The target was a bacterial HTH AsnC-type domain-containing protein, with this sequence: MKLDKTDHKILKILQKDGRITNAELAKRIGISPPPALDRVRKLERNKVIKKYAALVDPAAVGIETFTFVEVTLLRHGKEAVIEFLEAVMKIKEVMECHHITGDADFLLKIAAKNIPAYEDLVLHQLTELPNIQHLKTMVVLSTPKSETALNIDTPKDK

The starting design was a minibinder of 68 residues: GYNYSAILEQDMAYLREAKKSKRGRKMIRLEIKLMLYAFEILRRKTGKEGVERKYRKAERELEKLKNQ

Predicted starting complex, target first:
């Protein structure tokens, strides 16, 4: 799907305010409401907009412990990698799973309620993951910046 | 001064073998506690003195288990 200037404006706005009304969105992008809605629906159908979700403050819901875990696999064949990934996808505490370059194979971002919960996660879930050789865990001391909005450049008008 | 590390490296072979016994599971929990208490000290989330006491207690307890 090819995106035009108006689509870029829509994406920029929606990344910062997903609850904006269609009327207000249309006003801000300089078109009437019906074509604005059509464009949003098109972006949704084509998975350019993947989903809408609230961003929650972890402290407000009692989530205190964040780690990054570098995973080194035992076997790197396609089937063995898939087996690991399918198991990781089932662990609710794993927020992100990235296939990375370097000495490790994957980087996980993990969120757990507190220290006892993290201990339980390691003992009962991470140790059950297939095809792992080594885990290197780094604790998140703070998150001074966390931004979900992509820096989208709008093409110039002629 | 006291050197705190918030990094933990674990071989899966160690974890799977250690978790089979009460002693091993306690050792794994203490290793995780040391990492996470080091985090609290570095972040200064609670009174530094109180967290340092918890860290030293966990450290002594882990050492006892290693010597069994």
């Amino acid at each position: 799907m090819k995106l035009d200037k108006t689509d870029h404006k829509i994406l920029k706005i929606l990344q910062k305010d997903g609850r904006i009304t269609n009327a207000e969105l249309a006003k801000r992008i300089g078109i009437s409401p019906p074509p604005a809605l059509d464009r949003v629906r098109k972006l949704e159908r084509n998975k350019v907009i993947k989903k809408y979700a609230a961003l929650v403050d972890p402290a407000a819901v009692g989530i205190e412990t964040f780690t990054f875990v570098e995973v080194t696999l035992l076997r790197h064949g396609k089937e063995a990698v898939i087996e690991f990934l399918e198991a990781v996808m089932k662990i609710k505490e794993v927020m992100e799973c990235h296939h990375i370059t370097g000495d490790a194979d994957f980087l996980l971002k993990i969120a757990a309620k507190n220290i006892p919960a993290y201990e339980d996660l390691v003992l009962h879930q991470l140790t059950e993951l297939p095809n792992i050789q080594h885990l290197k865990t780094m604790v998140v001391l703070s998150t001074p910046k966390s931004e979900t909005a992509l820096n989208i450049d709008t093409p110039k008008d002629k | 001064g006291y050197n705190y590390s918030a990094i933990l490296e674990q071989d899966m072979a160690y974890l799977r073998e250690a978790k089979k016994s009460k002693r091993g599971r306690k050792m794994i929990r203490l290793e995780i506690k040391l990492m996470l208490y080091a985090f609290e000290i570095l972040r200064r989330k609670t009174g530094k003195e109180g967290v340092e006491r918890k860290y030293r207690k966990a450290e002594r307890e882990l050492e006892k288990l290693k010597n069994q």

The site combined a target strand, Q133 to V139, with a helical stretch from I115 to E128 and the adjoining loops. The binder paired its own strand, I7 to D11, with the target strand through backbone hydrogen bonds. Its first helix met the area around target T127, while its second ran from target L123 and the acidic E119 and D120 toward V139 and L141. All structures and binding outcomes described here were computed, and none was measured. Each candidate was made from the best design so far, called the working design, and compared with it.

The first candidate carried R29Y, in the binder's second helix. The arginine had rested against target E119 and L123 and formed salt bridges with E119 and D120. The modelled interaction got weaker. Tyrosine still touched E119, but the salt bridges and the L123 contact were gone, and binder Y37 lost touch with target I115. A bulky, neutral ring that made no polar bond was probably a poor partner for this acidic patch.

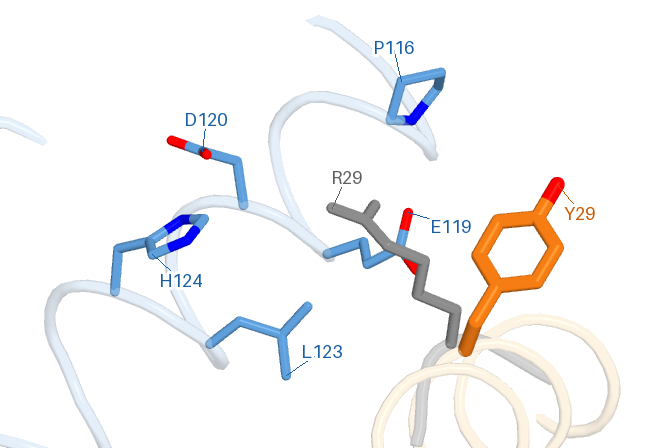
R29Y near target E119, D120 and L123, with the old side chain in gray, the new one in orange and target residues in blue. Each close-up shows one of several predicted models, with close polar atoms joined by dashes; the text follows the consensus of the predictions, so the two can differ.

The next candidate combined E9K in the binder's strand with R25H in its second helix. E9 had hydrogen-bonded to target H134 and lain against H134 and K136, while R25 had touched target L123. Together the changes made the modelled interaction much weaker. The binder could not be placed reliably, so there were no new contacts to interpret. A lysine close to target K136 may have been repelled, but its effect could not be separated from that of R25H.

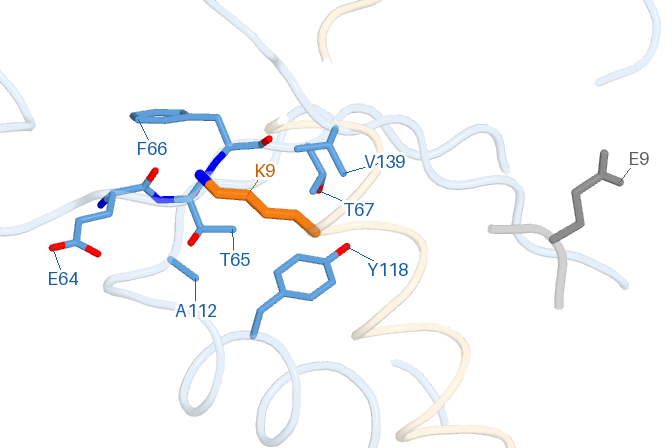
E9K, with the variant laid onto the earlier design's pose and target residues including T65, Y118 and V139 drawn.

L8I in the strand came with K19R in the first helix. Binder L8 had made a backbone hydrogen bond with target T137, and K19 had hydrogen-bonded to target T127 and formed a salt bridge with E128. The result was a weaker modelled interaction. Both new residues reproduced the old contacts, which therefore did not explain the loss. Even chemically conservative changes could carry a cost.

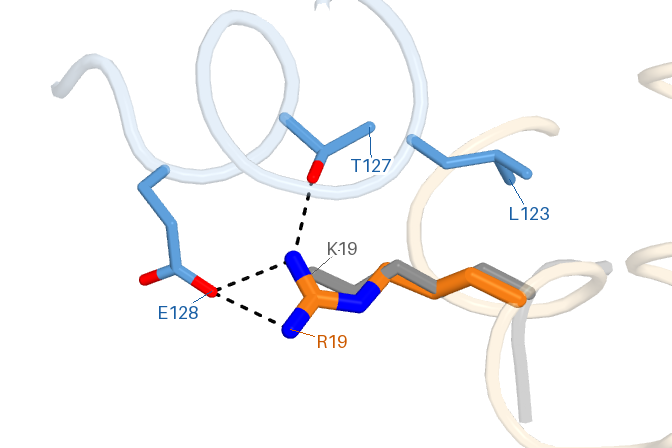
K19R beside target L123, T127 and E128.

R29H returned to the binder arginine that touched target L123 and paired with E119 and D120. The strength of the modelled interaction stayed about the same, and the working design kept R29. Histidine gave up the salt bridges and L123, and some packing by binder A6 and I32 was lost, but the new ring hydrogen-bonded to E119. Set beside tyrosine, this suggested that a polar bond to E119 mattered more than a full positive charge.

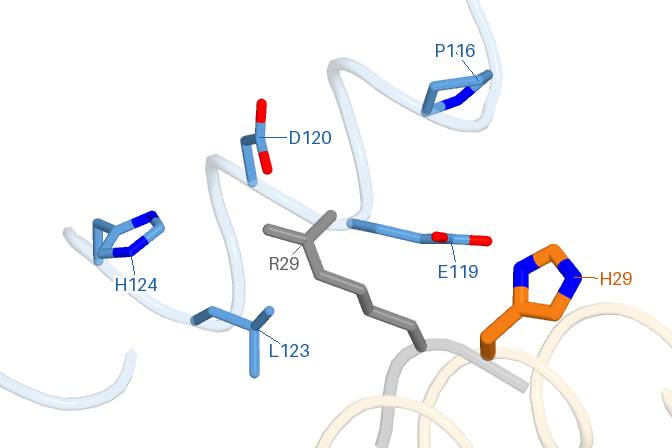
R29H with target E119, D120 and L123.

Q10E put a negative charge on the binder's strand, where the glutamine had used its backbone to bond with target H134 and L135. This left the modelled interaction essentially unchanged, and the change was not adopted. Glutamate made the same bonds, although neighbouring E9 no longer lay against H134. Contacts made through the main chain presumably depended little on the side chain.

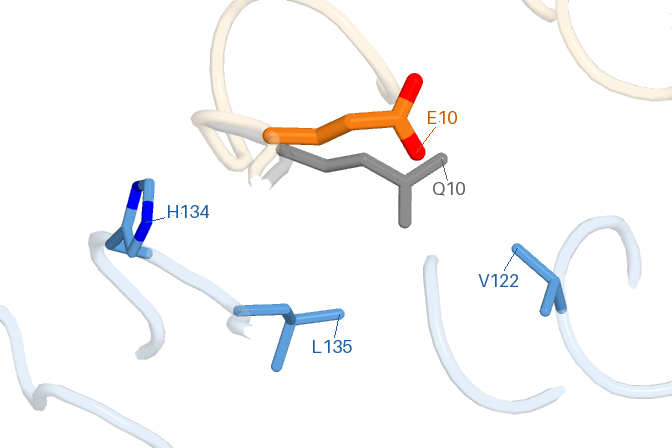
Q10E alongside target H134 and L135.

F39A removed an aromatic ring from the second helix, where it had lain across target V139, V140 and L141. The modelled interaction became much stronger, and this candidate became the working design. Alanine touched only V139, while binder R43 gained a hydrogen bond to the backbone of target V140. The ring had probably been too large for the space, holding the helix away from the target loop. A residue with broad contacts was not necessarily a helpful one.

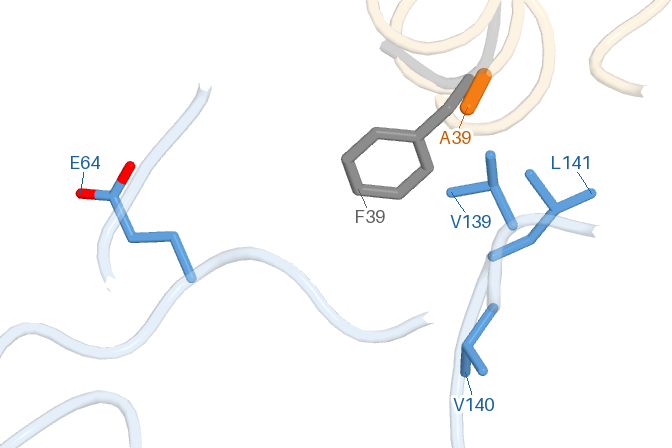
F39A next to target V139, V140 and L141.

About one helical turn away, L36G removed a side chain that had contacted target T65, I115, Y118 and V139. The modelled interaction got stronger, so G36 joined A39 in the working design. Glycine only grazed I115. Binder M35 now reached target Y118 in place of I32, and some packing by binder A6 and E9 was lost. Glycine usually costs a helix stability, so the gain suggested that relief from crowding outweighed that cost here.

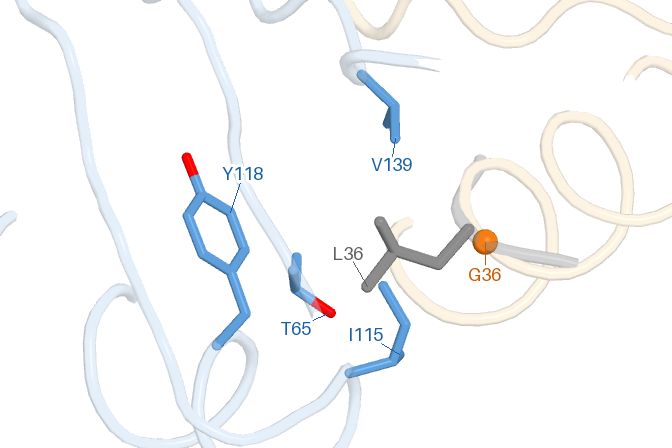
L36G among target T65, I115, Y118 and V139.

R25L replaced a second-helix arginine that had leaned on target L123. No clear difference appeared in the strength of the modelled interaction, and R25 stayed. Leucine also met L123, binder K19 gained a hydrogen bond to that residue's backbone, and A6 and E9 recovered their packing. The position apparently supplied a nonpolar surface, which either leucine or the carbon chain of arginine could provide.

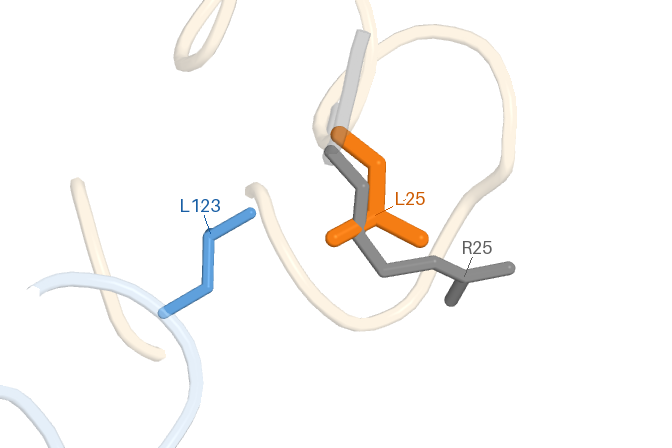
R25L beside target L123.

M12W enlarged a residue at the start of the first helix. The methionine had nestled among target T127, I132, Q133 and L135 and shared a backbone hydrogen bond with Q133. With tryptophan, the modelled interaction was weaker. The ring reached L126 but lost L135. Binder K19 gained a bond to the backbone of T127, while L15 lost its contact with T127 and R16 its bonds to T127 and L129. The rigid ring probably could not follow methionine's path toward L135, and it seemed to disturb its neighbours as well.

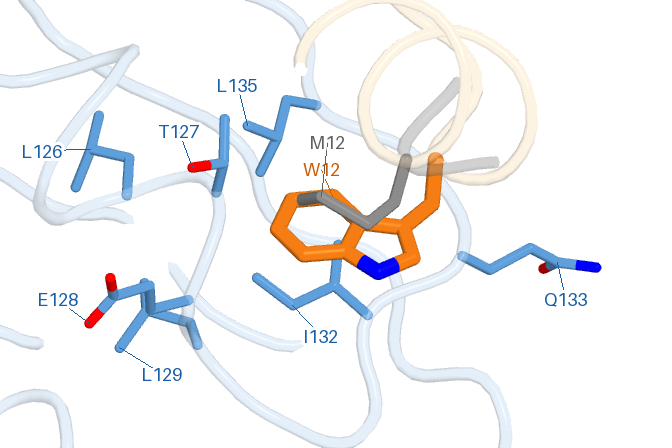
M12W among target L126, T127, I132, Q133 and L135.

At the start of the binder's strand, I7H replaced an isoleucine that had touched target K136. The modelled interaction held roughly steady, and the working design kept I7. Histidine lay against target M138 instead, and binder E9 regained its packing with H134. Exchanging one neighbour on the target strand for another appeared to be an even trade.

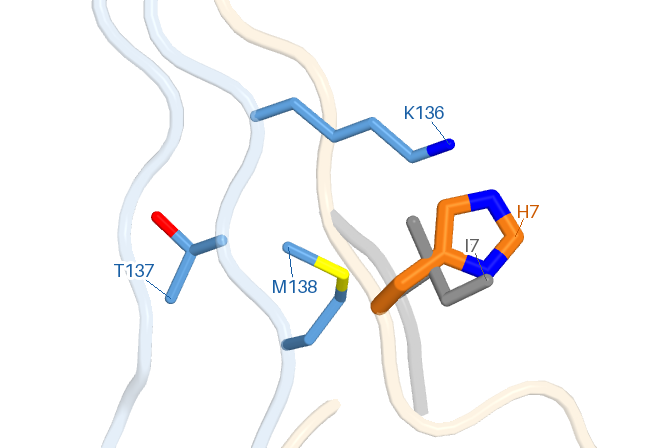
I7H near target K136, T137 and M138.

Another candidate paired A6V, in the loop before the strand, with I28W in the second helix. In the working design, A6 had only brushed target T137, M138 and V139, and I28 had rested on target L123. The modelled interaction got far weaker. Valine made a backbone hydrogen bond with V139 and tryptophan reached both V122 and L123, with further contacts gained by binder I7 and K19. However, R29 lost L123 and K33 lost its salt bridge with target E119. The large ring may have shifted the second helix, although neither change was tested alone.

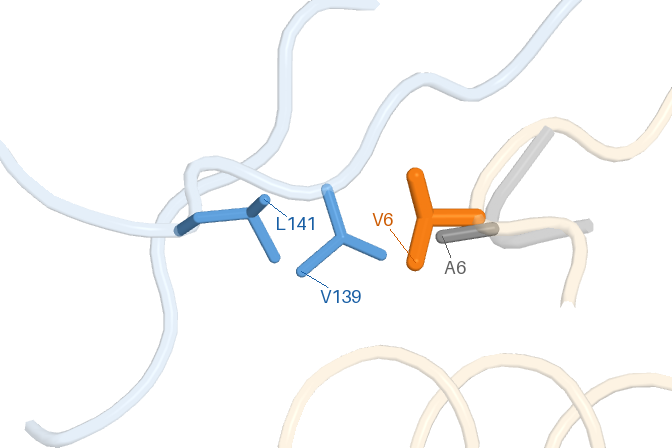
A6V with target V139 and L141.

K33R altered the second-helix lysine that lay against target E119 and formed a salt bridge with it. The modelled interaction was about as strong as before, so K33 remained. Arginine preserved both the packing and the salt bridge, suggesting that either long, positive side chain suited this glutamate.

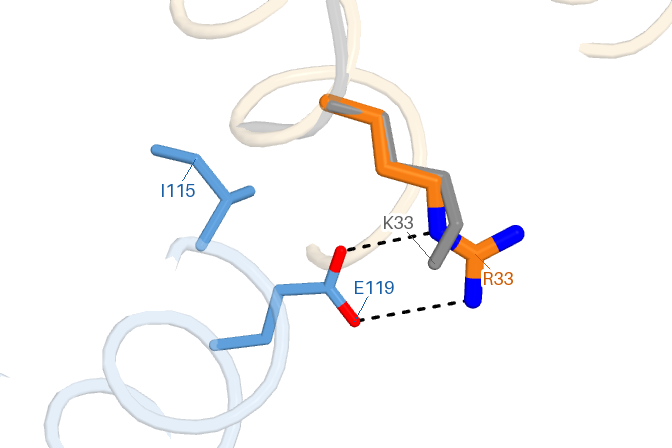
K33R beside target I115 and E119.

R16K in the first helix was tried with L42K in the second. Binder R16 had hydrogen-bonded to the backbone of target T127 and L129, and L42 had touched target L141. The pair made the modelled interaction stronger, and both changes entered the working design. K16 lost the arginine's bonds and only skimmed those residues, K42 kept the L141 contact, and binder E9 again lay against target H134. Lysine's carbon chain can cover a leucine while its charged tip stays in water. Still, the contacts did not clearly explain the gain, and neither change could be credited alone.

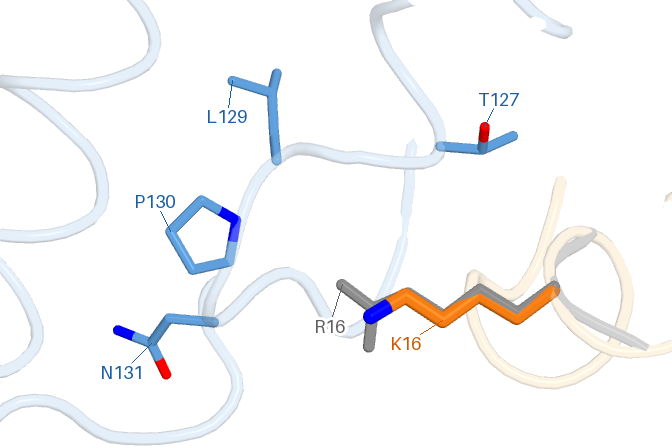
R16K near target T127, L129, P130 and N131.

K16V then shortened the binder lysine that had made only light contact with target T127 and L129. The modelled interaction changed little, and K16 was retained. Valine just brushed T127. With neither side chain much engaged, there was probably little at the interface to lose.

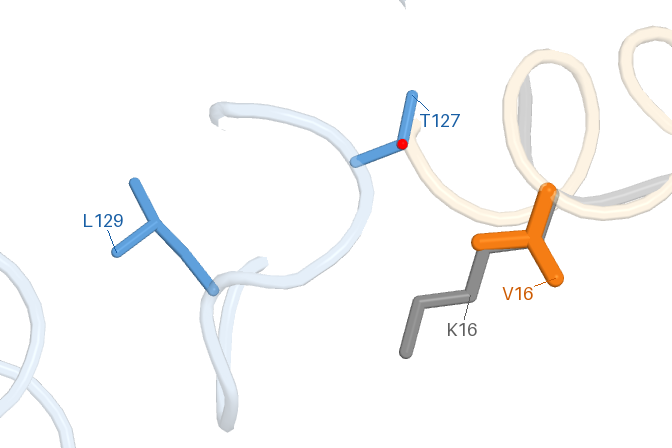
K16V with target T127 and L129.

L8N and I32R made two nonpolar binder positions polar. L8 had bonded through its backbone to target T137, and I32, in the second helix, had sat against target E119 and V122. A much weaker modelled interaction followed. Asparagine kept the backbone bond, but arginine left V122 and lay along I115, P116 and E119. Binder R25 and I28 both lost target L123, and E9 lost its hydrogen bond to H134. A long, charged residue at a nonpolar contact plausibly displaced the helix, though L8N may also have contributed.

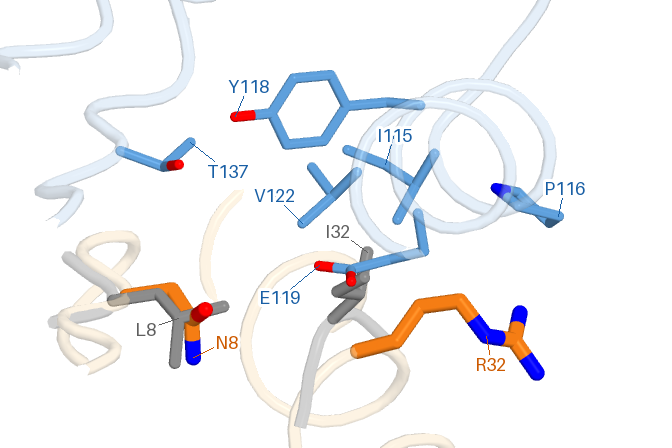
I32R and L8N with target I115, P116, E119, V122 and T137.

Q10F was combined with M12I. Binder Q10 had made backbone bonds to target H134 and L135, and M12 had touched T127, I132, Q133 and L135. The modelled interaction came out weaker. The backbone bonds survived at both positions and binder I7 gained contact with target M138, but the new isoleucine no longer reached T127 or L135. Its shorter, branched shape was a likely cause, although a cost from phenylalanine could not be excluded.

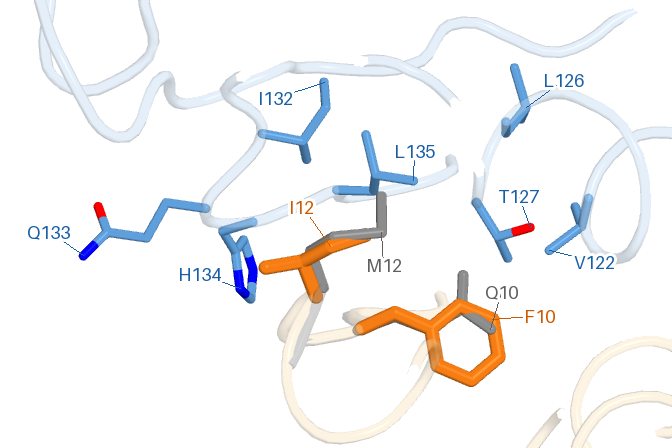
M12I and Q10F near target T127, I132, Q133, H134 and L135.

D11L in the strand was accompanied by I32H in the second helix. Binder D11 had hydrogen-bonded to target H134, and I32 had contacted target E119 and V122. Here the modelled interaction became far weaker. No dependable arrangement of the complex emerged, so any explanation rested on chemistry alone. Leucine could not make aspartate's side-chain hydrogen bond, and histidine brought a polar ring toward V122. Either or both may have been responsible.

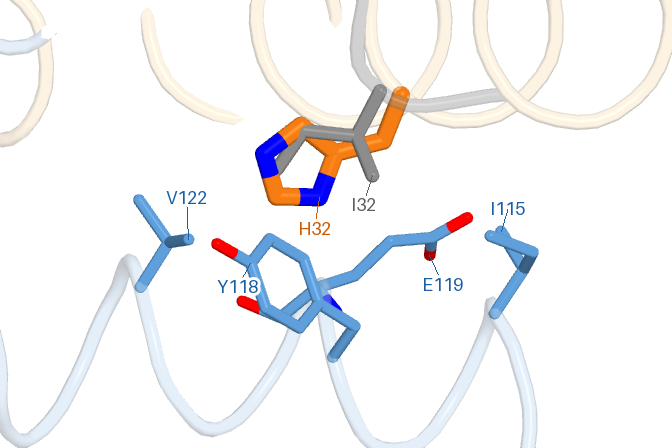
I32H, with the variant laid onto the earlier design's pose, near target I115, Y118, E119 and V122.

M12L changed only the binder methionine that lay among target T127, I132, Q133 and L135. It weakened the modelled interaction. Leucine kept the backbone bond with Q133, but its side chain met only I132. Tryptophan, isoleucine and leucine had all lost L135, which suggested that this spot favored methionine's slender, flexible reach over hydrophobic character alone.

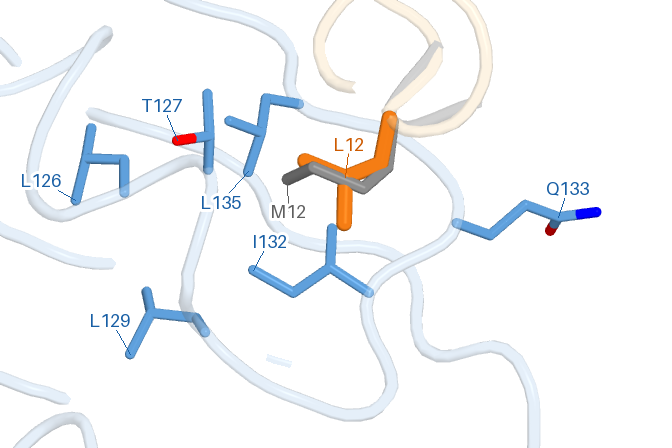
M12L among target T127, I132, Q133 and L135.

Q10H placed a histidine at the strand position whose backbone had bonded to target H134 and L135. The modelled interaction got neither clearly stronger nor weaker, and Q10 stayed. Histidine kept those bonds, as glutamate and phenylalanine had, supporting the view that this position worked mainly through its backbone.

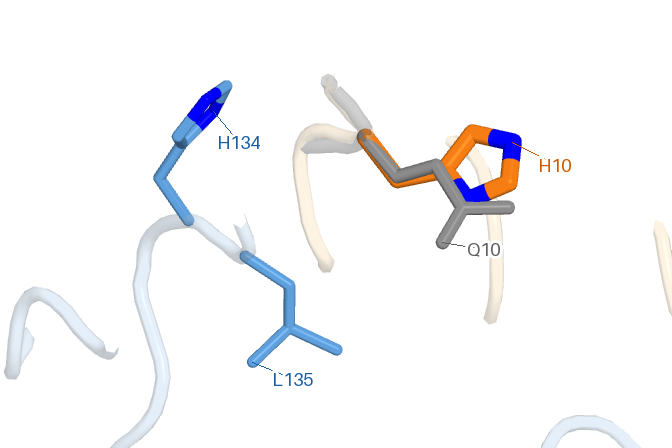
Q10H alongside target H134 and L135.

The best design overall carried R16K, L36G, F39A and L42K. Its modelled interaction was much stronger than that of the starting design, and its interface was predicted with confidence.

Its sequence was: GYNYSAILEQDMAYLKEAKKSKRGRKMIRLEIKLMGYAAEIKRRKTGKEGVERKYRKAERELEKLKNQ

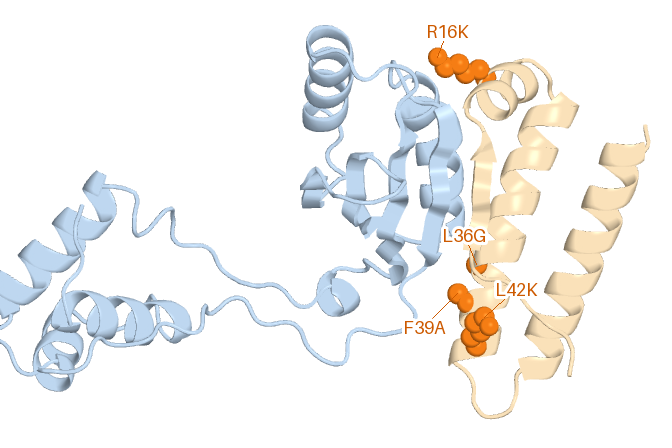
The whole final complex, with the target in pale blue, the binder in pale orange and the side chains that differ from the start as orange spheres.

Taken together, the predictions favored a binder whose backbone at positions 8, 10 and 12 paired with target T137, L135 and Q133. Side chains at binder positions 7 and 10 had some freedom. E9 and D11, the polar partners of target H134, were safest retained, as were L8 and K19, although each was changed only alongside another residue. Position 12 favored methionine, which reached target L135 where branched and aromatic replacements did not. Position 16 accepted lysine or valine.

Along the second helix, the predictions favored keeping the medium-sized nonpolar I28 and I32 against target L123 and V122. Candidates with a bulkier residue at 28 or a polar one at 32 had much weaker modelled interactions, though each carried a second change. Target E119 was best served by a charged or hydrogen-bonding partner at binder position 29, where arginine and histidine did better than tyrosine, and it accepted lysine or arginine at 33. Position 25 took arginine or leucine, and lysine at 42 preserved the contact with target L141. The clearest preference was for small residues at binder positions 36 and 39, where large hydrophobic side chains facing target V139 and its neighbours were best avoided.